# Reading a nanobody interface on ApaG

The binder covers a patch of β-strands and neighboring loops on the Co2+/Mg2+ efflux protein ApaG from a Marinimicrobia bacterium. This surface mixes aromatic and aliphatic side chains with charges of both signs. The binder is a nanobody (VHH) of 125 residues.

Target sequence: MKNNVIITVKSKYLADKSLPQKSYFLFSYKVNILNKRADSVRLISRYWNIIDGDGNNEDIYGPGVVGQQPWIKKNERFEYTSYCPLKTPIGKMGGAFQMTKDEIEFFDVPILHFELAANQELN

Starting binder: DVQLVESGGGLVQPGGSLRLSCAASGRTISDLTMGWFRQAPGKEREFVVAIIMGGVTRDAVSLEGRFTISRDNAKNTVYLQINSLRPEDTAVYYCASSEGLEYERLREPNFYDYWGQGTLVTVSS

Residues are numbered sequentially along each chain, without an antibody numbering scheme. Every structure and binding outcome here comes from a computer model, and none is measured. Each variant changes the template, meaning the best binder so far.

## Variant 1

What happens when L101W and E104Q are made together in the binder's CDR3 loop?

Prediction: The variant is predicted to bind far worse, so the template stays. In the template, Leu101 rests against the target's Tyr24 and Pro85. The binder's Glu104 forms a salt bridge with the target's Arg46, hydrogen-bonds to Tyr29, Ser82 and the Arg46 backbone, and packs against Trp48 and Ile60. The variant cannot be placed reliably, and either added bulk or lost charge could be responsible.

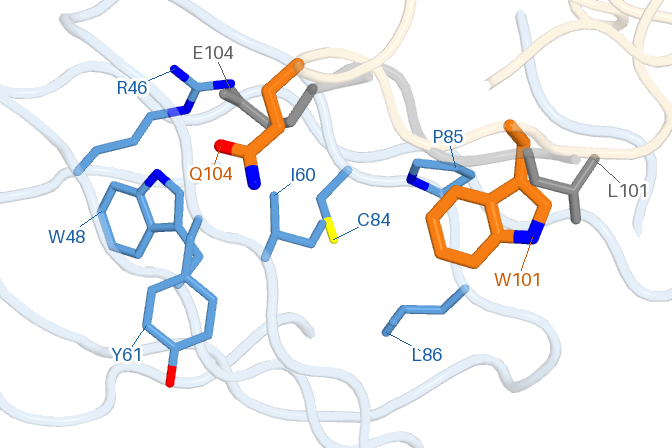
L101W and E104Q laid onto the template's pose near target Arg46, Trp48 and Pro85, with old side chains gray, new ones orange and target residues blue. In every panel, a dashed line is a polar contact in that particular model; the text counts only contacts that most of the models share.

## Variant 2

How does the CDR3 pair E102N and E104I fare?

Prediction: Computed binding drops steeply, and neither change is kept. E102N removes a negative charge beside the target's Glu58, which might help, but isoleucine at 104 cannot make glutamate's polar side-chain contacts. With no dependable pose, their effects cannot be separated.

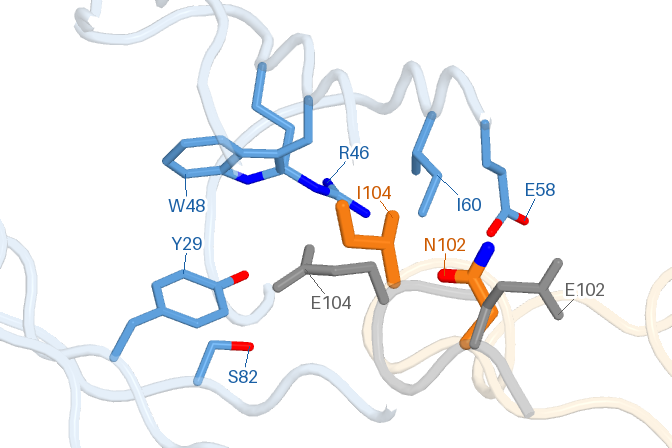
E102N and E104I laid onto the template's pose near target Arg46, Glu58 and Ser82.

## Variant 3

What does D31T do in CDR1?

Prediction: It is computed to be unfavorable and is dropped. The binder's Asp31 forms a salt bridge with the target's Lys22, whereas neutral threonine only grazes it. A backbone hydrogen bond to the target's Tyr24 also moves from the binder's Gly54 to Met53. The lost bridge may matter in this template.

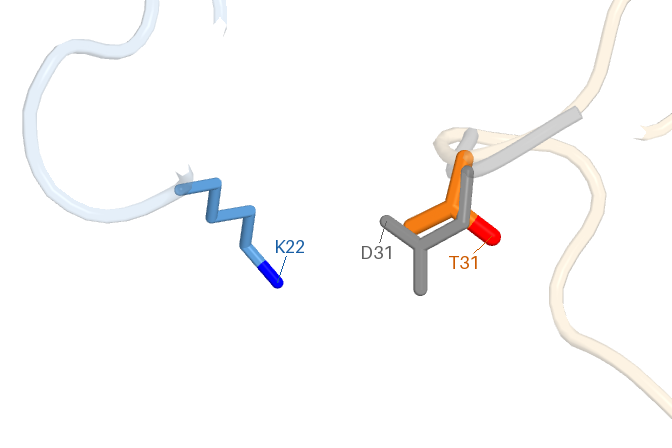
D31T beside target Lys22.

## Variant 4

What follows from R107M in CDR3?

Prediction: This variant is predicted to bind better and becomes the template. The binder's Arg107 sits close to the target's Arg46, positive against positive. Methionine makes no lasting contact, so the benefit probably comes from relieving repulsion. The Tyr24 hydrogen bond again shifts to the binder's Met53, but it does so in variant 3 too, making it an unlikely explanation.

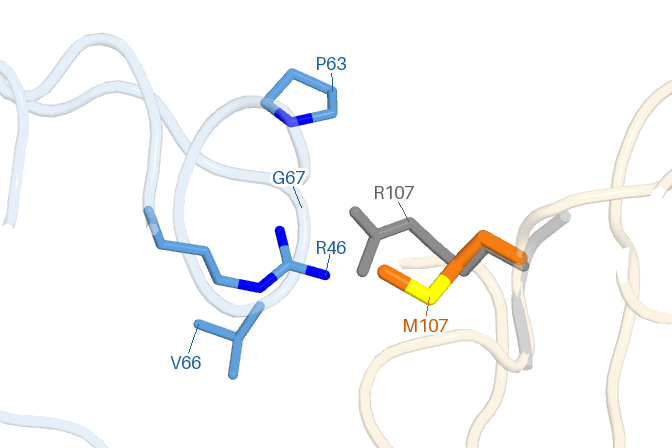
R107M near target Arg46 and Val66.

## Variant 5

How do D31G in CDR1 and G54E in CDR2 work together?

Prediction: They are expected to reduce affinity greatly, and both are discarded. Glycine at 31 cannot bridge to the target's Lys22. The binder's Gly54 lightly touches the target's Lys17 and Tyr24, where glutamate may lack room. The model finds no convincing pose in which to check this.

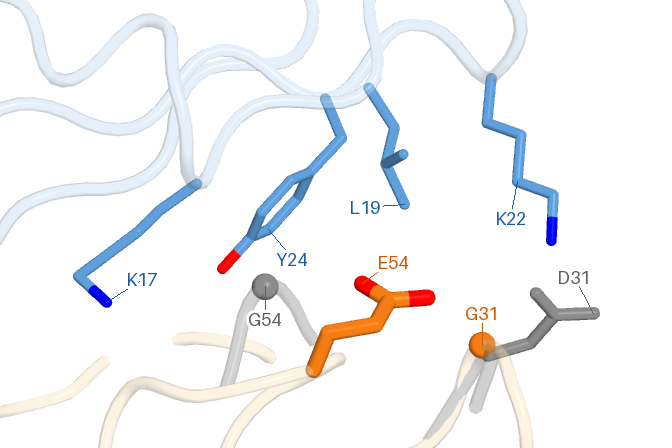
D31G and G54E laid onto the template's pose near target Lys17, Lys22 and Tyr24.

## Variant 6

What does E104I do alone?

Prediction: Computed binding goes down sharply, leaving the template in place. Isoleucine still packs against the target's Ile60, but loses the Arg46 salt bridge, the hydrogen bonds and the Trp48 contact. Hydrophobic packing apparently cannot replace that polar network. The Tyr24 hydrogen bond also returns to the binder's Gly54.

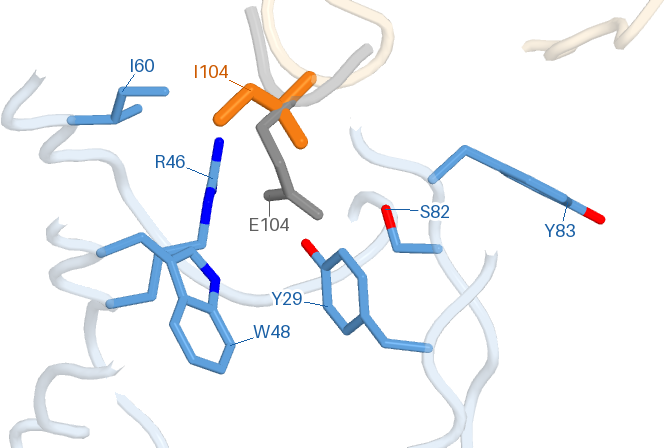
E104I among target Tyr29, Arg46, Trp48 and Ile60.

## Variant 7

And what about the small, polar replacement E104S?

Prediction: It is computed to be strongly unfavorable and is set aside. No reliable pose emerges. Serine can hydrogen-bond, but probably lacks the reach and charge with which glutamate engages the target's Tyr29, Ser82 and Arg46.

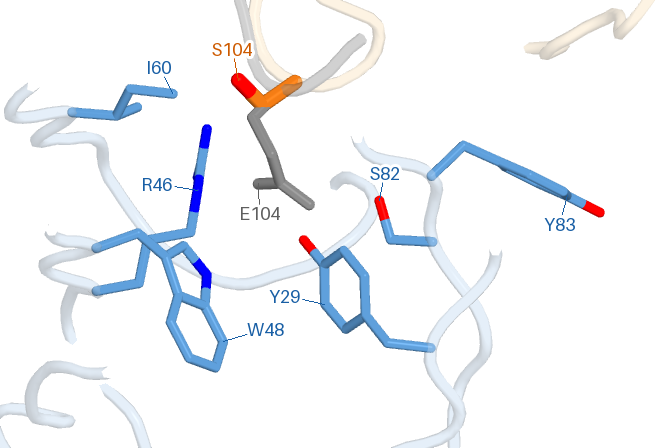
E104S near target Tyr29, Arg46 and Ser82.

## Variant 8

How does D31T fare now that the template carries Met107?

Prediction: Computed binding is about the same, and the template is retained. Threonine again gives up the salt bridge and just brushes the target's Lys22. These contacts do not explain the difference from variant 3, but the bridge seems dispensable here.

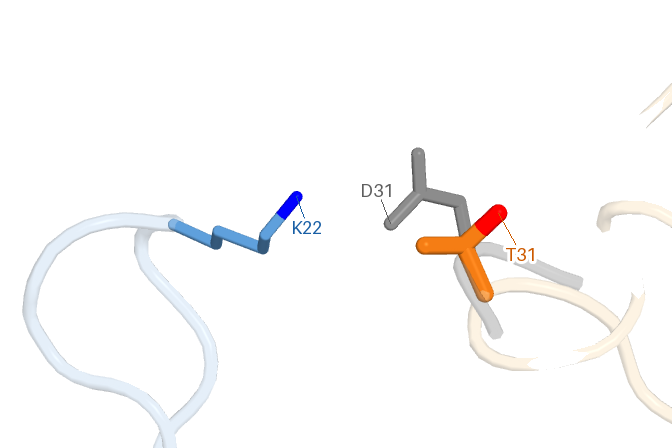
D31T next to target Lys22.

## Variant 9

What comes of L101Y in CDR3?

Prediction: Expected affinity is essentially unchanged, so leucine stays. In this template, Leu101 packs against the target's Tyr24, and tyrosine reaches Pro85 as well. There appears to be room for a ring, though the added contact brings no clear reward.

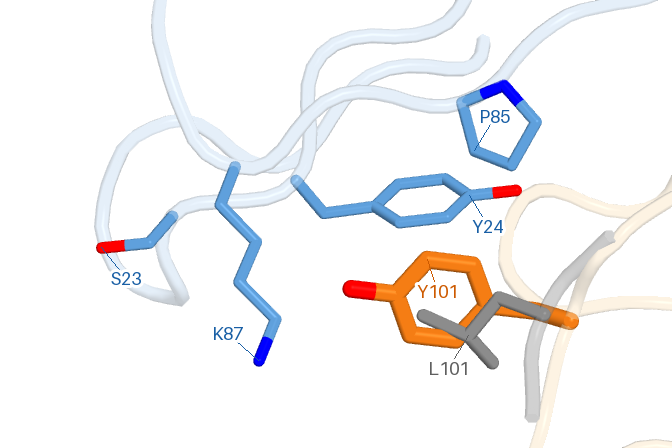
L101Y beside target Tyr24 and Pro85.

## Variant 10

What happens when E104S is paired with its CDR3 neighbor R105P?

Prediction: The pair is predicted to bind much worse and is not adopted. The binder's Arg105 lies against the target's Ile60, and proline could disturb both that contact and the loop's shape. The pose is uncertain, however, and E104S alone already has a large effect, so proline's share is unknown.

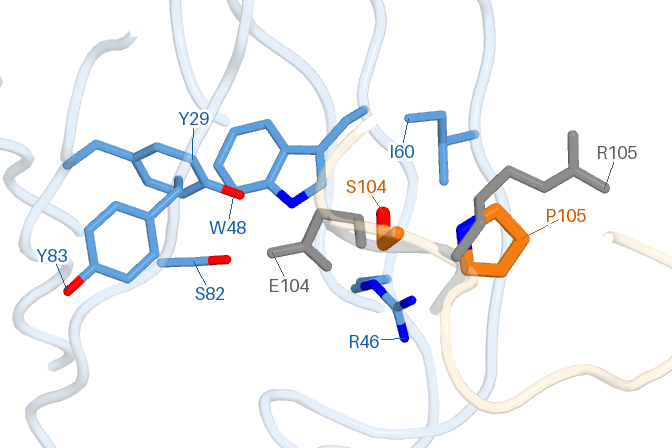
E104S and R105P laid onto the template's pose near target Arg46 and Ile60.

## Variant 11

How does E104T compare with the template?

Prediction: It is expected to reduce affinity severely, and Glu104 remains. The model again settles on no trustworthy pose. Like serine and isoleucine, threonine is uncharged and shorter than glutamate, suggesting that the site around the target's Arg46 needs charge, reach or both.

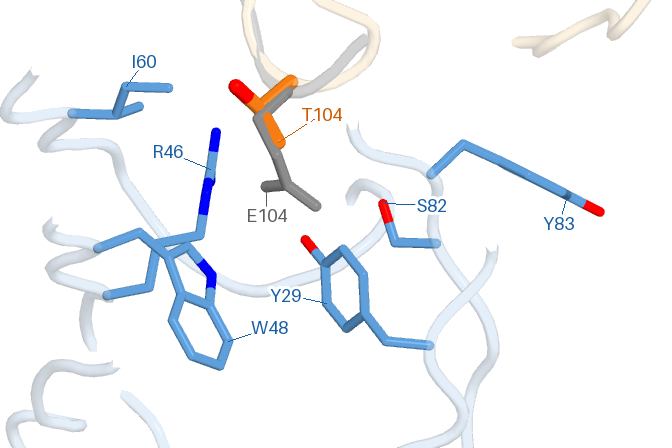
E104T near target Tyr29, Arg46 and Ser82.

## Variant 12

What is the effect of E102Q in CDR3?

Prediction: Computed binding goes up, and this becomes the template. The binder's Glu102 faces the like charge of the target's Glu58. Glutamine has a similar shape, but its neutral amide hydrogen-bonds to Glu58 while keeping the Ile60 contact and adding Pro85. Turning repulsion into a hydrogen bond plausibly outweighs the contact lost between the binder's Arg58 and the target's Val66.

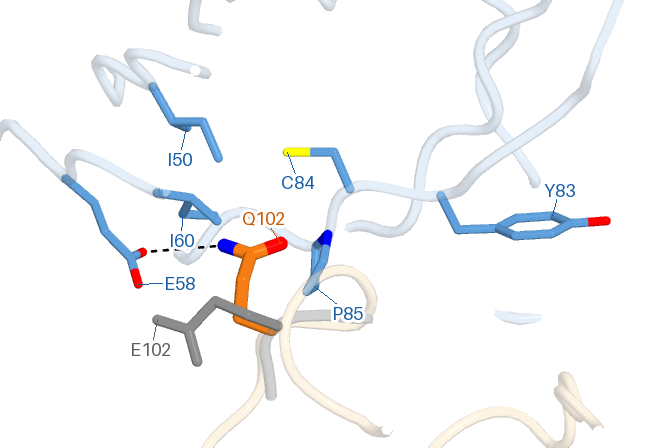
E102Q among target Glu58, Ile60 and Pro85.

## Variant 13

What do L101N and M107E do together in CDR3?

Prediction: They are expected to enhance affinity, and both enter the template. Asparagine at 101 packs against the target's Tyr24, as leucine does. The binder's Met107 scarcely reaches the target's Arg46, whereas glutamate forms a salt bridge with it. That bridge is an appealing explanation, but neither change is tested alone.

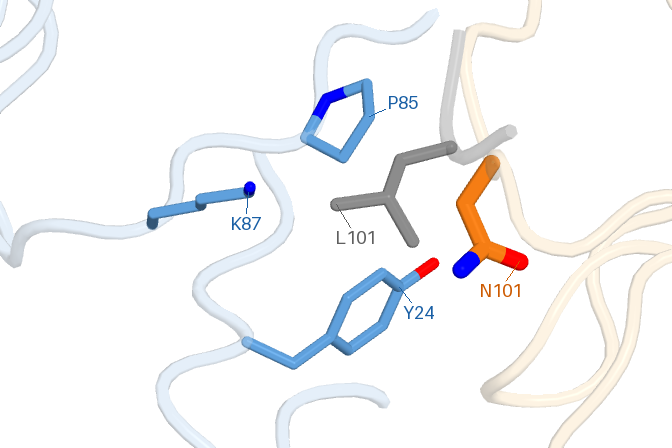
L101N near target Tyr24, Pro85 and Lys87.

## Variant 14

What does D31G do by itself?

Prediction: Computed binding holds about level, and Asp31 stays. Glycine loses the bridge to the target's Lys22 and makes no steady contact, while the binder's Arg58 regains the target's Val66. This casts suspicion on G54E in variant 5, although the templates differ.

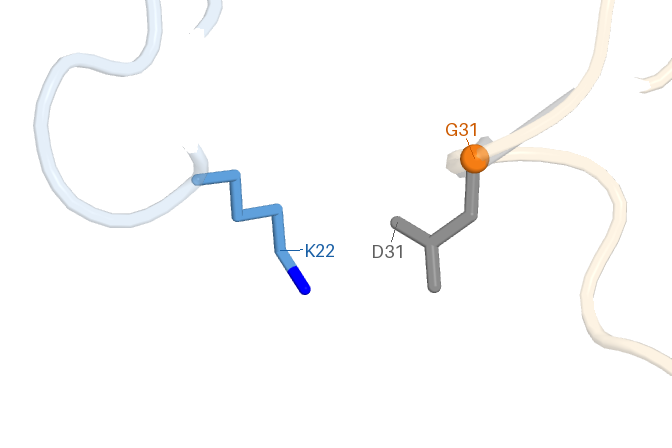
D31G near target Lys22.

## Variant 15

How does Y103R play out in CDR3?

Prediction: The variant is predicted to bind far worse and is dropped. The binder's Tyr103 packs against the target's Ser82 and Tyr83, but with arginine no credible pose is found. A flexible, charged side chain probably suits this uncharged spot less well than a flat ring.

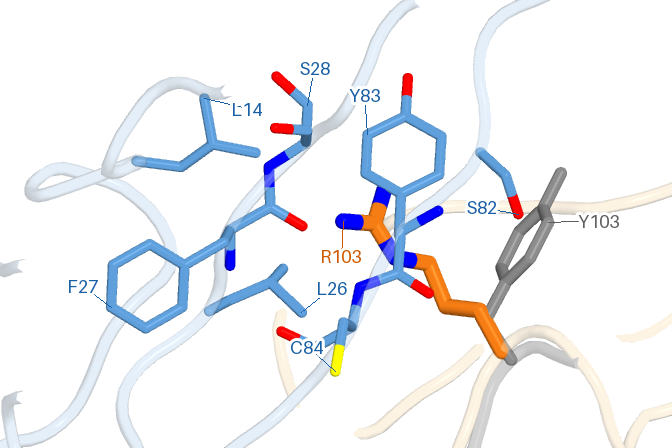
Y103R laid onto the template's pose near target Leu26, Ser82 and Tyr83.

## Variant 16

What results from D31F in CDR1 with M53L in CDR2?

Prediction: The combination is computed to be highly unfavorable, so the template stands. The binder's Met53 packs against the target's Leu19 and Tyr24, and its backbone hydrogen-bonds to Tyr24. Branched leucine may fit poorly there, or phenylalanine may crowd the target's Lys22. Without a reliable pose, either remains possible.

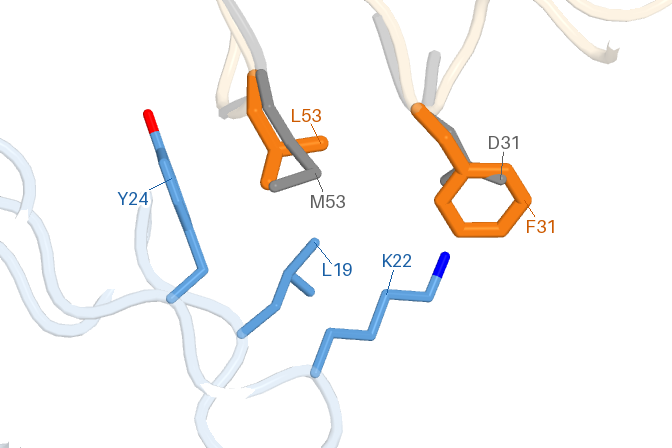
D31F and M53L laid onto the template's pose near target Leu19, Lys22 and Tyr24.

## Variant 17

How do R58L in CDR2 and Y103A in CDR3 fare?

Prediction: Computed binding goes down, and neither is carried forward. The binder's Arg58 only skims the target's Val66 and Gly67, while leucine packs against Tyr83. Alanine at 103 keeps Tyr83 but loses Ser82, and the binder's Val61 picks up the target's Val66. The new contacts may not make up for the missing ring, though the changes are not separated.

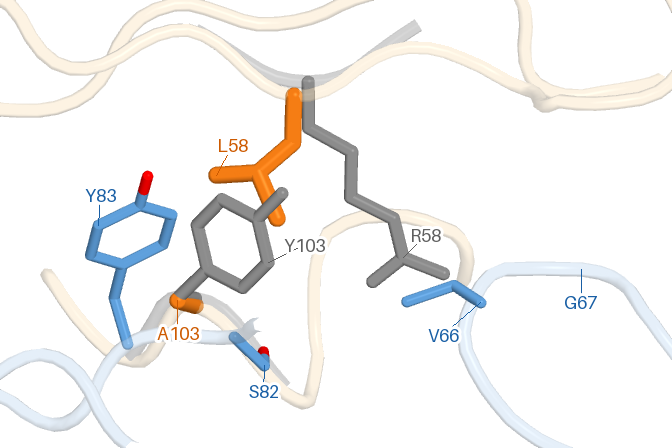
R58L and Y103A near target Val66, Ser82 and Tyr83.

## Variant 18

What does Q102E do in the current template?

Prediction: It is expected to reduce affinity, so Gln102 stays. Glutamate loses the hydrogen bond to the target's Glu58 and the packing on Ile60, and again puts like charges together. This mirrors variant 12 and supports the same reading.

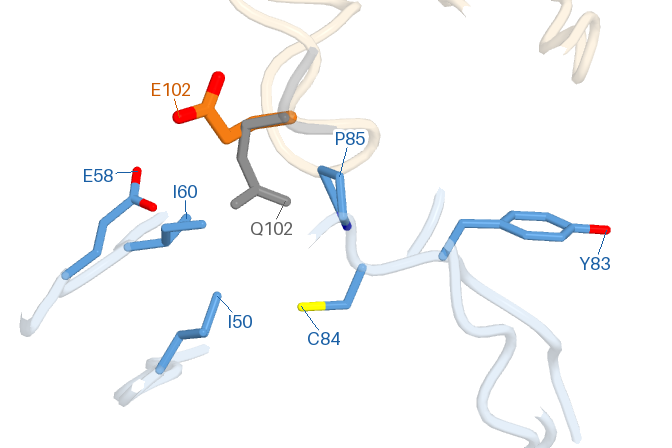
Q102E near target Glu58 and Ile60.

## What the target wants

The best design is variant 13, which differs from the start by L101N, E102Q and R107E. It is predicted to bind far better than the starting nanobody, with a confidently modelled interface.

Final binder: DVQLVESGGGLVQPGGSLRLSCAASGRTISDLTMGWFRQAPGKEREFVVAIIMGGVTRDAVSLEGRFTISRDNAKNTVYLQINSLRPEDTAVYYCASSEGNQYERLEEPNFYDYWGQGTLVTVSS

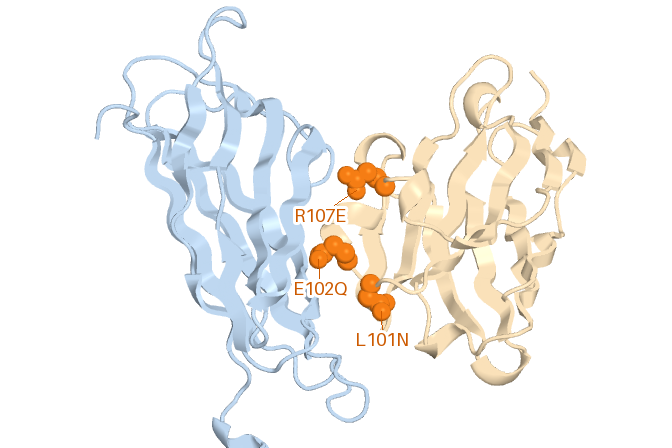
The final complex, with the target pale blue, the binder pale orange and the side chains that differ from the start as orange spheres.

Above all, the predictions favor glutamate at binder position 104, engaging the target's Arg46, Tyr29 and Ser82. They also favor tyrosine at 103, against the target's Ser82 and Tyr83. Nearby, charges should suit their neighbors: glutamine at 102 and Arg105 meet the target's Glu58, while neutral methionine or, in the best design, glutamate at 107 faces its Arg46.

In CDR2, Ile52, Met53 and Val56 supply hydrophobic packing against the target's Leu26, Leu19, Tyr24 and Tyr83, though none is tested alone. Binder positions 31 and 101 appear more forgiving, with small residues tolerated at 31 in later templates and leucine, tyrosine or asparagine accommodated at 101.

The predictions argue against replacing the binder's Glu104, putting arginine at 103, or placing a like charge beside the target's Arg46 or Glu58.